# Tuning a minibinder against an OmpA-like domain

The target is an OmpA-like domain-containing protein from Sphingomonas deserti.

Target sequence: MLTPLLIAAALAVPPPPPPRLCDPFMVFFDTESAALTTPTLALLENVRNAAAMSGAVPLKIVGHADRAGSDAYNRQLSARRAGAVKAWLLARGVPGSRIGADAVGEDRPIVQTEDGVAQAQNRFVSISLGC

Starting binder sequence: SKEEMREAVREFREKLRERFPDELEEQGLDDDFFEILDDLADGDATGLLAIADALLVLFRDKLSEEDFEDFKEVVEEFKDDVREAAQ

Here is the predicted structure of the unmutated complex.
Amino acid sequence: MLTPLLIAAALAVPPPPPPRLCDPFMVFFDTESAALTTPTLALLENVRNAAAMSGAVPLKIVGHADRAGSDAYNRQLSARRAGAVKAWLLARGVPGSRIGADAVGEDRPIVQTEDGVAQAQNRFVSISLGC
Amino acid sequence: SKEEMREAVREFREKLRERFPDELEEQGLDDDFFEILDDLADGDATGLLAIADALLVLFRDKLSEEDFEDFKEVVEEFKDDVREAAQ
Repeated sequence: MLTPLLIAAALAVPPPPPPRLCDPFMVFFDTESAALTTPTLALLENVRNAAAMSGAVPLKIVGHADRAGSDAYNRQLSARRAGAVKAWLLARGVPGSRIGADAVGEDRPIVQTEDGVAQAQNRFVSISLGC
Repeated sequence: SKEEMREAVREFREKLRERFPDELEEQGLDDDFFEILDDLADGDATGLLAIADALLVLFRDKLSEEDFEDFKEVVEEFKDDVREAAQ
């Protein structure tokens, strides 16, 4: 008498992990500029789409600058960069109540440099969903 | 010029607040929004034009056809003023 048929449990494919809402978007700027370039606008469309899919999750925007120029100049420049991103997101229908904006001037670099040194990797705005 | 671009932003703000005050408030387009536009008038014509285009997309389905045509006229005038100021 043959052994009963083993119903091999189908190996369940684990569900994909949920999207990571904390990964920041980063948009970069030219020296002394807060202009929303075509590549920056394309990335901001992705931010707007992610915000639409995430319900009421807050957005945190932080403006940055490199060390080319004075501390005071770079604080204002980083605020203009954050402001440009915020204004665009508002105009695309992200509610202002979801958006927190801050500006840190040259104080939070990705790449450490000497004072007065221009660095493209430090000229950015970060945008975080949920974090 | 920067002065011409700032004037364009000022006129845009005045026309929108006069003609569409409730719609601006509903979408959270308050004094802070227009002050950001004023800051962008210091040399970011591309940003101003991109924001104007975004506003057209936002309001197309939020206004009646007639009100949207009025809104679009205000926005297109602003865009023309920005382009002219940026020359």

All structures and changes in binding described here are computed predictions, not measurements.

## Mutant 1: Phe33Thr

Bearing the Phe33Thr substitution, the binder is predicted to bind much less strongly. Phe33, in the binder's third helix, rests its ring against target Ala87 and Leu90. With threonine there, the binder cannot be placed reliably on the target, perhaps because a small polar side chain covers this hydrophobic patch poorly. The starting sequence remains the working design.

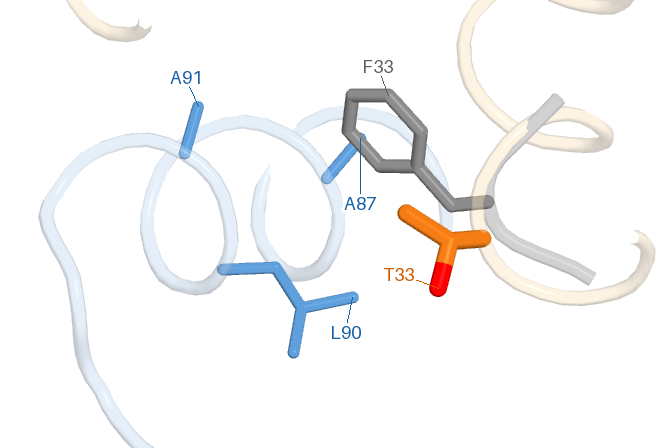
Phe33Thr is laid onto the earlier pose near target Ala87 and Leu90, with the old side chain gray, the new one orange and target residues blue. These views use one predicted model apiece and draw its polar contacts as dashes; the text goes by what most predictions agree on, which may be fewer bonds.

## Mutant 2: Leu58Ile

The Leu58Ile change badly hurts predicted binding and is dropped. Leu58, in the binder's fourth helix, touches target Gly93, while isoleucine reaches both Gly93 and Arg92. These contacts don't explain the loss, though isoleucine's branching close to the backbone may fit this helical site less comfortably.

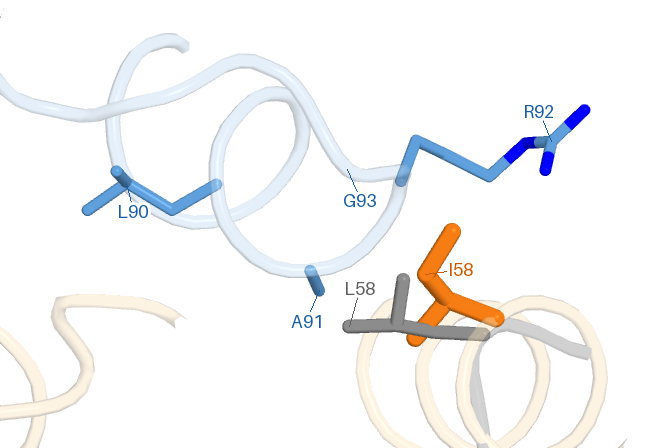
Leu58Ile is shown beside target Ala91, Arg92 and Gly93.

## Mutant 3: Phe33Tyr and Asp44Arg

As a result of Phe33Tyr and Asp44Arg, predicted affinity falls sharply, and no dependable binding arrangement emerges. Tyrosine adds a hydroxyl to the ring facing target Ala87 and Leu90. Arginine reverses the charge of Asp44, a binder loop residue that touches target Ala35 and hydrogen-bonds to the backbone of target Leu36. Either could be responsible, and neither is kept.

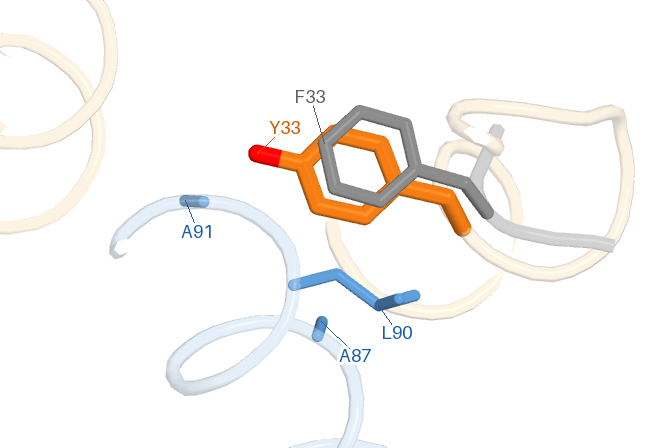
Phe33Tyr appears with target Ala87, Leu90 and Ala91.

## Mutant 4: Leu40Tyr and Leu58Tyr

This mutant combines Leu40Tyr with Leu58Tyr, and its modelled binding is far weaker than the working design's. Binder Leu40, in the third helix, normally meets target Ala84, and binder Leu58 meets target Gly93. Large rings may be hard to fit so near the target's backbone, but the mutant's placement is too uncertain to tell. Both leucines stay.

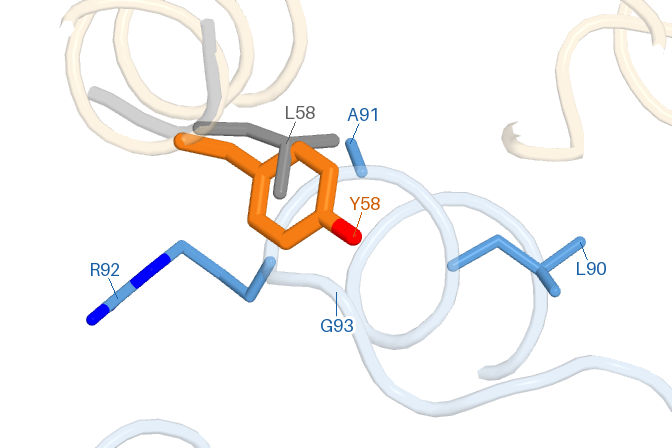
Leu58Tyr is laid onto the earlier pose beside target Ala91, Arg92 and Gly93.

## Mutant 5: Ala54Tyr and Leu58Gln

When Ala54Tyr and Leu58Gln are evaluated together, the prediction is strongly unfavorable, and the pair is discarded. Binder Ala54, in the fourth helix, lies against target Ala91 and Arg92, a turn away from where Leu58 touches target Gly93. The mutant has no well-defined position on the target. Crowding by tyrosine is a plausible cause, although its effect cannot be separated from glutamine's.

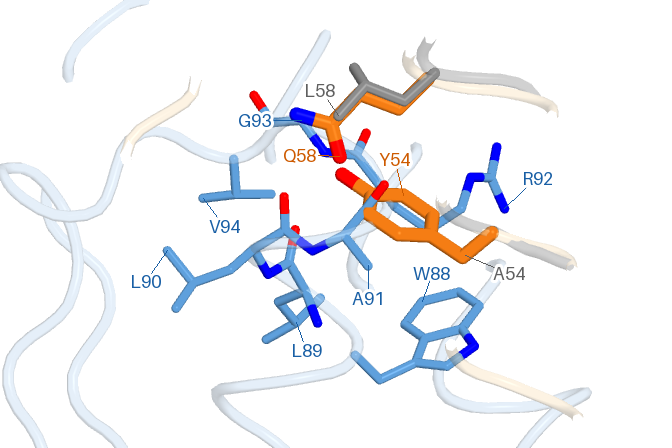
Ala54Tyr and Leu58Gln are laid onto the earlier pose along target Trp88 through Val94.

## Mutant 6: Thr46Tyr and Ala50Met

It seems that Thr46Tyr and Ala50Met, placed in the working design, are very unfavorable to predicted binding. Both lie in the binder's fourth helix. Thr46 only grazes target Leu36, whereas tyrosine lies against Ala35 and Leu36, and methionine keeps Ala50's contact with target Leu41. The contacts offer no clear reason for the loss, but touching more of the target is evidently not enough. Neither substitution is kept.

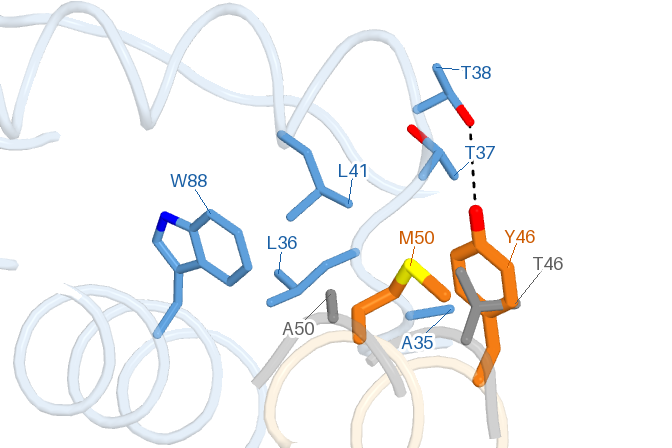
Thr46Tyr and Ala50Met are shown with target Ala35, Leu36 and Leu41.

## Mutant 7: Phe33Met and Asp44Val

Carrying Phe33Met and Asp44Val, the binder is expected to bind far less strongly, and its place on the target becomes uncertain. Methionine is hydrophobic but lacks the flat ring that meets target Ala87 and Leu90. Valine's side chain cannot hydrogen-bond to the backbone of target Leu36. Either loss could matter, and the working design is unchanged.

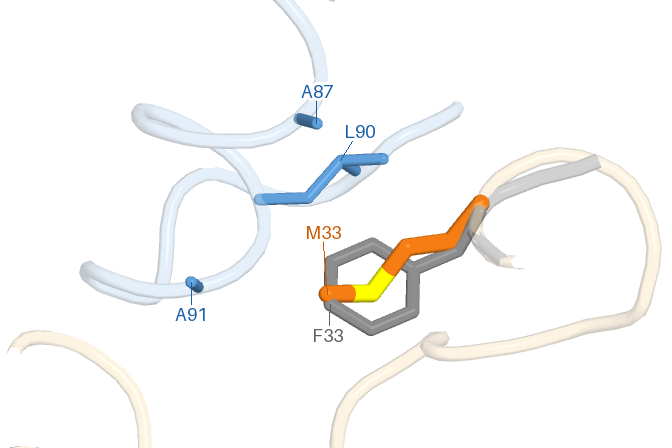
Phe33Met is shown near target Ala87, Leu90 and Ala91.

## Mutant 8: Ile36Tyr and Gly47Met

The Ile36Tyr and Gly47Met changes severely hurt computed binding and are set aside. Binder Ile36, in the third helix, sits against target Gly83 and Ala87, while binder Gly47, in the fourth, just brushes target Leu36. Both substitutions add bulk that may hold the proteins apart, though there is no trustworthy model of this complex to check.

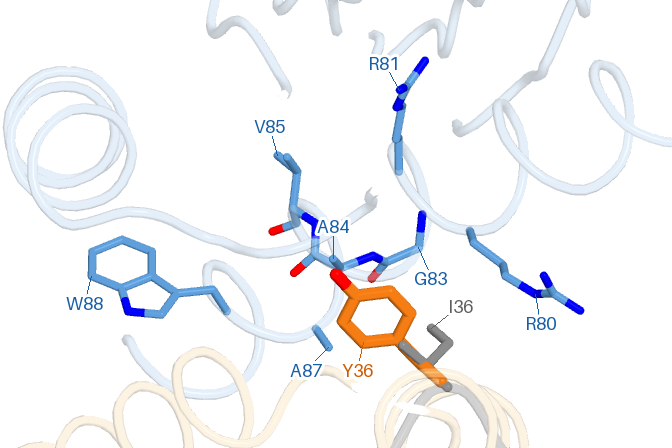
Ile36Tyr is laid onto the earlier pose near target Gly83, Ala84 and Ala87.

## Mutant 9: Arg17Lys and Leu58Asn

As a result of Arg17Lys and Leu58Asn, predicted affinity increases greatly. Where leucine touched target Gly93, Asn58 now lies against target Ala91 and Arg92 and hydrogen-bonds to the Ala91 backbone. Elsewhere, binder Ile36 gains contact with target Lys86, and binder Val57 with target Arg92.

The target's helix ends here, and backbone carbonyls at a helix end often lack partners, so an amide suits the spot. Position 17, in the binder's first helix, makes no lasting target contact as arginine or lysine. Asn58 is therefore the likelier cause, though it is not tested alone. Both substitutions enter the working design.

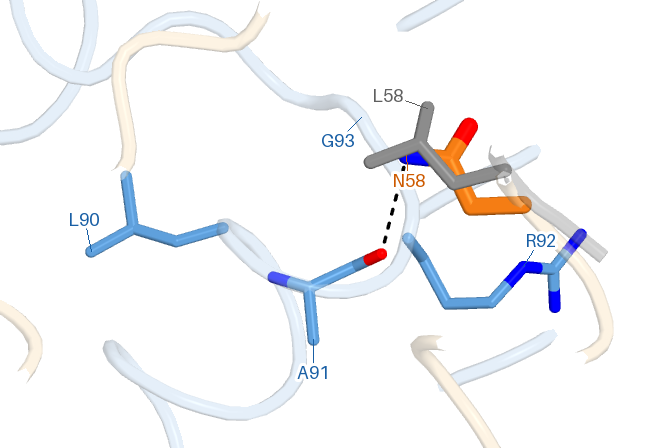
Leu58Asn appears beside target Ala91, Arg92 and Gly93.

## Mutant 10: Leu40Phe and Ala50Glu

This mutant pairs Leu40Phe with Ala50Glu, and its predicted binding is much weaker than the new working design's. Phenylalanine keeps Leu40's contact with target Ala84. Binder Ala50 now touches target Leu36 and Leu41, but glutamate retains only Leu41. A charge beside these leucines is probably costly, though the ring may also contribute. The pair is dropped.

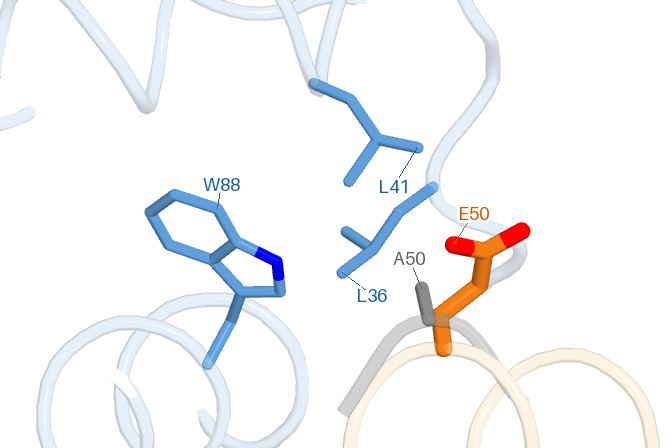
Ala50Glu is shown with target Leu36, Leu41 and Trp88.

## Mutant 11: Ala54Asn

Ala54Asn is evaluated alone, and its predicted effect is about neutral. Asparagine keeps alanine's contacts with target Trp88, Ala91 and Arg92 and adds a hydrogen bond to the Trp88 backbone. Binder Asp44 also regains its bond to the backbone of target Leu36. However, binder Ile36 loses target Lys86, and binder Asn58 no longer nestles against target Ala91. The gains and losses may cancel, and Ala54 stays.

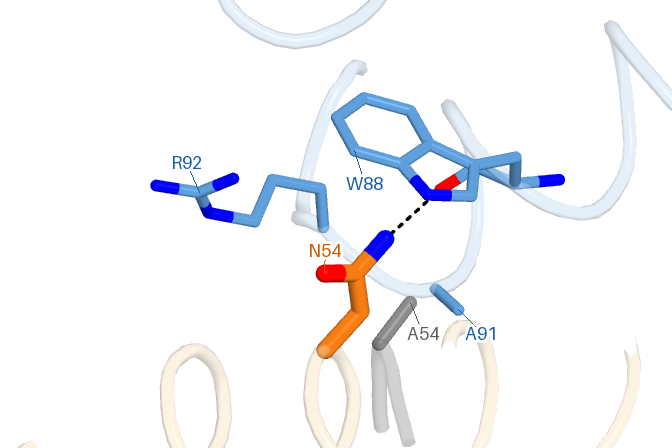
Ala54Asn appears among target Trp88, Ala91 and Arg92.

## Mutant 12: Ile51Ser

It seems that Ile51Ser is largely inconsequential for modelled binding. Ile51, in the binder's fourth helix, presses against target Ala87 and Trp88, whereas serine only skims those residues and Ala91. Binder Asn58 also loses its snug fit against target Ala91. A new salt bridge between binder Asp32 and target Lys86 may compensate. The working design keeps Ile51.

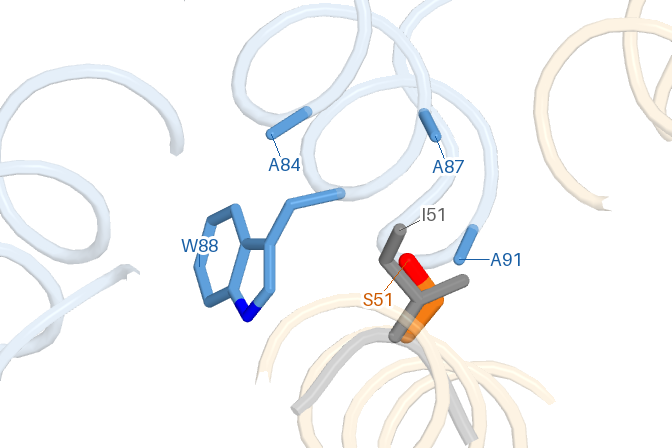
Ile51Ser is shown near target Ala87, Trp88 and Ala91.

## Mutant 13: Ile51Val and Asn58Gln

Bearing Ile51Val and Asn58Gln, the binder is predicted to bind with about the same strength, so neither is adopted. Valine preserves the contacts with target Ala87 and Trp88. Glutamine touches target Ala91, Arg92 and Gly93, trading the Ala91 backbone hydrogen bond for one to Arg92, while binder Ala54 loses contact with target Ala91. Either amide appears workable at position 58, which casts more suspicion on the tyrosine in mutant 5.

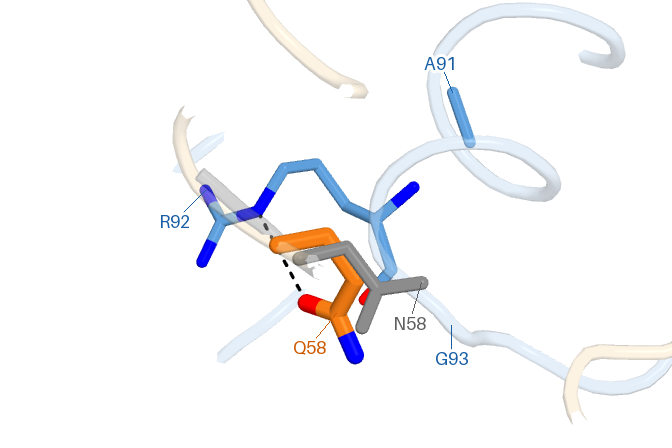
Asn58Gln is shown beside target Ala91, Arg92 and Gly93.

## Mutant 14: Gly47Ala

The Gly47Ala change helps predicted binding and joins the working design. Glycine has no persistent target contact at this stage, and alanine only lightly touches target Ala34, Ala35 and Ala84. Nearby, though, binder Asp44 gains a hydrogen bond to the backbone of target Ala34 and a salt bridge with target Arg80. Alanine favors helices more than glycine does, so it may steady the start of the fourth helix and position the neighboring loop.

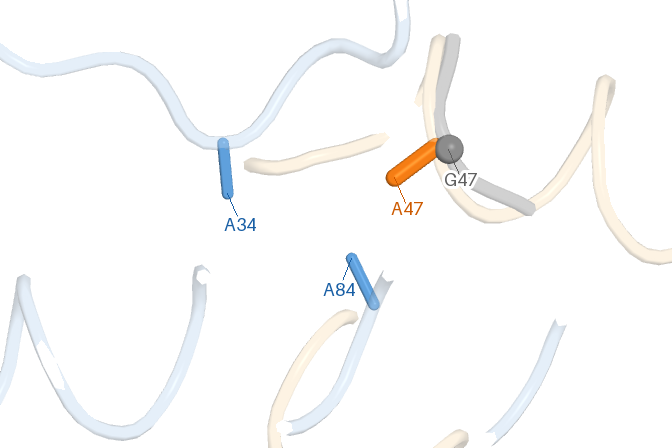
Gly47Ala appears with target Ala34 and Ala84.

## Mutant 15: Ala50Ser and Ala54Ile

With Ala50Ser and Ala54Ile, computed affinity roughly holds. Serine keeps contact with target Leu36 but gives up Leu41. Isoleucine meets target Trp88, Ala91 and Arg92 just as alanine does, while binder Val57 loses touch with target Arg92. Position 54 apparently has room for a medium-sized side chain, but both alanines are retained.

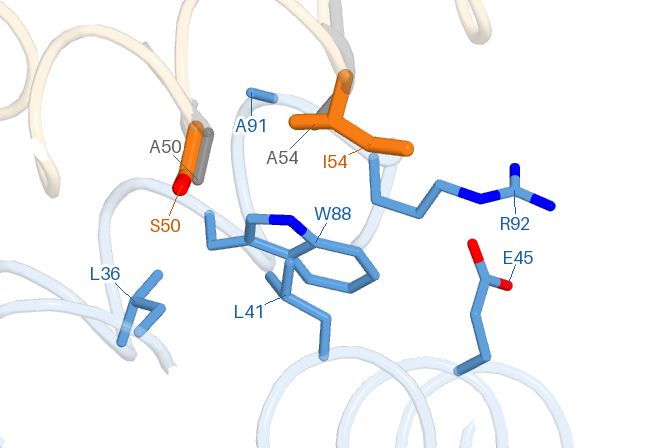
Ala50Ser and Ala54Ile are shown with target Leu36, Leu41, Trp88, Ala91 and Arg92.

## Mutant 16: Arg10Glu

Here the mutant is Arg10Glu, and its predicted binding is on par with the working design's. Position 10 lies in the binder's first helix, and neither side chain makes sustained contact with the target, which probably explains why reversing the charge matters so little. Arg10 stays.

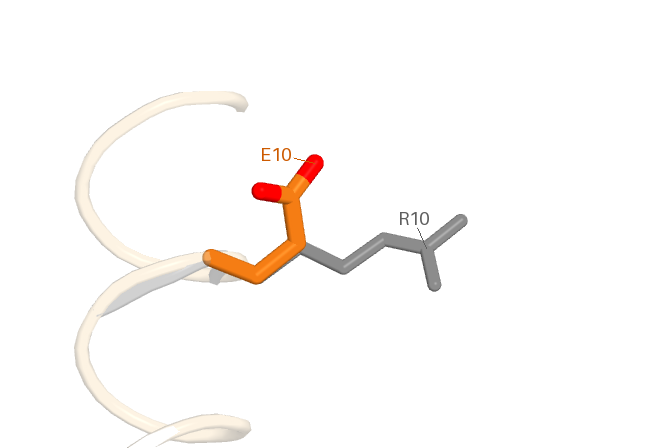
Arg10Glu is shown with no target residue close enough to draw.

## Mutant 17: Gln27Asn and Phe33Asp

Gln27Asn and Phe33Asp are evaluated together, and the computed verdict is strongly unfavorable. Gln27, in the binder's second helix, only grazes target Gly93, while asparagine hydrogen-bonds to the backbone of target Leu90. Aspartate at position 33 keeps target Leu90 but loses Ala87. Putting a charge on this hydrophobic patch likely costs more than the new bond returns, although neither substitution is isolated. Both are discarded.

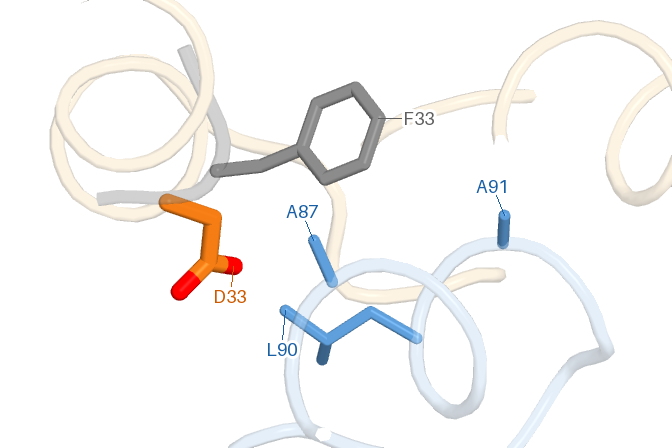
Phe33Asp appears beside target Ala87, Leu90 and Ala91.

## Mutant 18: Ile51Lys

Placed in the working design, Ile51Lys seems highly unfavorable to predicted binding and is not kept. Isoleucine sits against target Ala87 and Trp88, while the lysine mutant finds no convincing fit. Since serine and valine are tolerated here, the likely problem is burying a long, charged side chain, more than losing isoleucine.

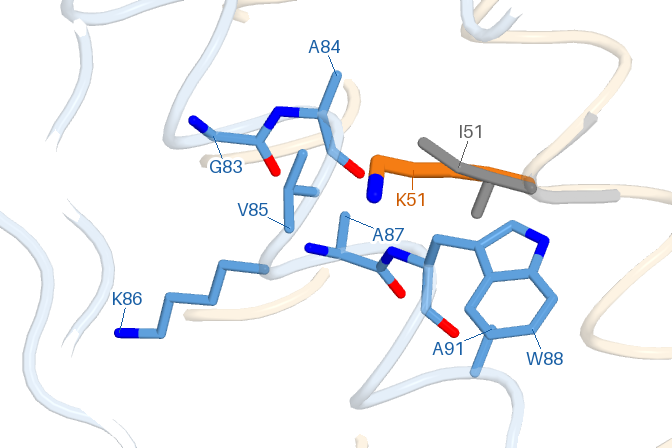
Ile51Lys is laid onto the earlier pose near target Ala84, Ala87 and Trp88.

## The final design

The best design overall is mutant 14, which carries Arg17Lys, Gly47Ala and Leu58Asn and is predicted to bind far more strongly than the starting binder.

Final sequence: SKEEMREAVREFREKLKERFPDELEEQGLDDDFFEILDDLADGDATALLAIADALLVNFRDKLSEEDFEDFKEVVEEFKDDVREAAQ

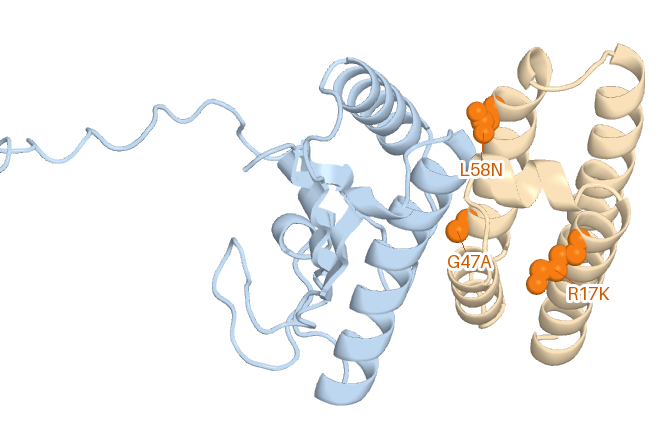
The whole final complex shows the target in pale blue and the binder in pale orange, with side chains that differ from the start as orange spheres.

## What this target wants from a binder

The predictions favor a close-fitting hydrophobic face along the target helix from Arg80 to Arg92. Binder Leu29 and Phe33 cover target Leu90, and binder Phe33, Ile36 and Ile51 surround target Ala87. Binder Leu40 meets target Arg80 and Ala84, while binder Ala54, Leu55 and Val57 together cover target Trp88, Ala91 and Arg92. Alongside, binder Thr46 touches target Ala35, and binder Ala50 meets target Leu36 and Leu41.

At the ends of this face, the predictions favor polar side chains. Binder position 58 suits an amide that can hydrogen-bond to target Ala91 or Arg92. Binder Asp44 engages target Arg80 and the Ala34 backbone, apparently helped by alanine at binder position 47.

Within the binder, the models support keeping phenylalanine at 33, since every mutant replacing it fares much worse. They suggest a small, uncharged residue at 50, and accept small to medium uncharged ones at 51 and 54. They argue against lysine at 51 and isoleucine at 58. With less certainty, because the evidence comes from paired substitutions, they also discourage replacing Asp44, putting a negative charge at 33 or 50, and adding aromatic rings or other large side chains along the contact face.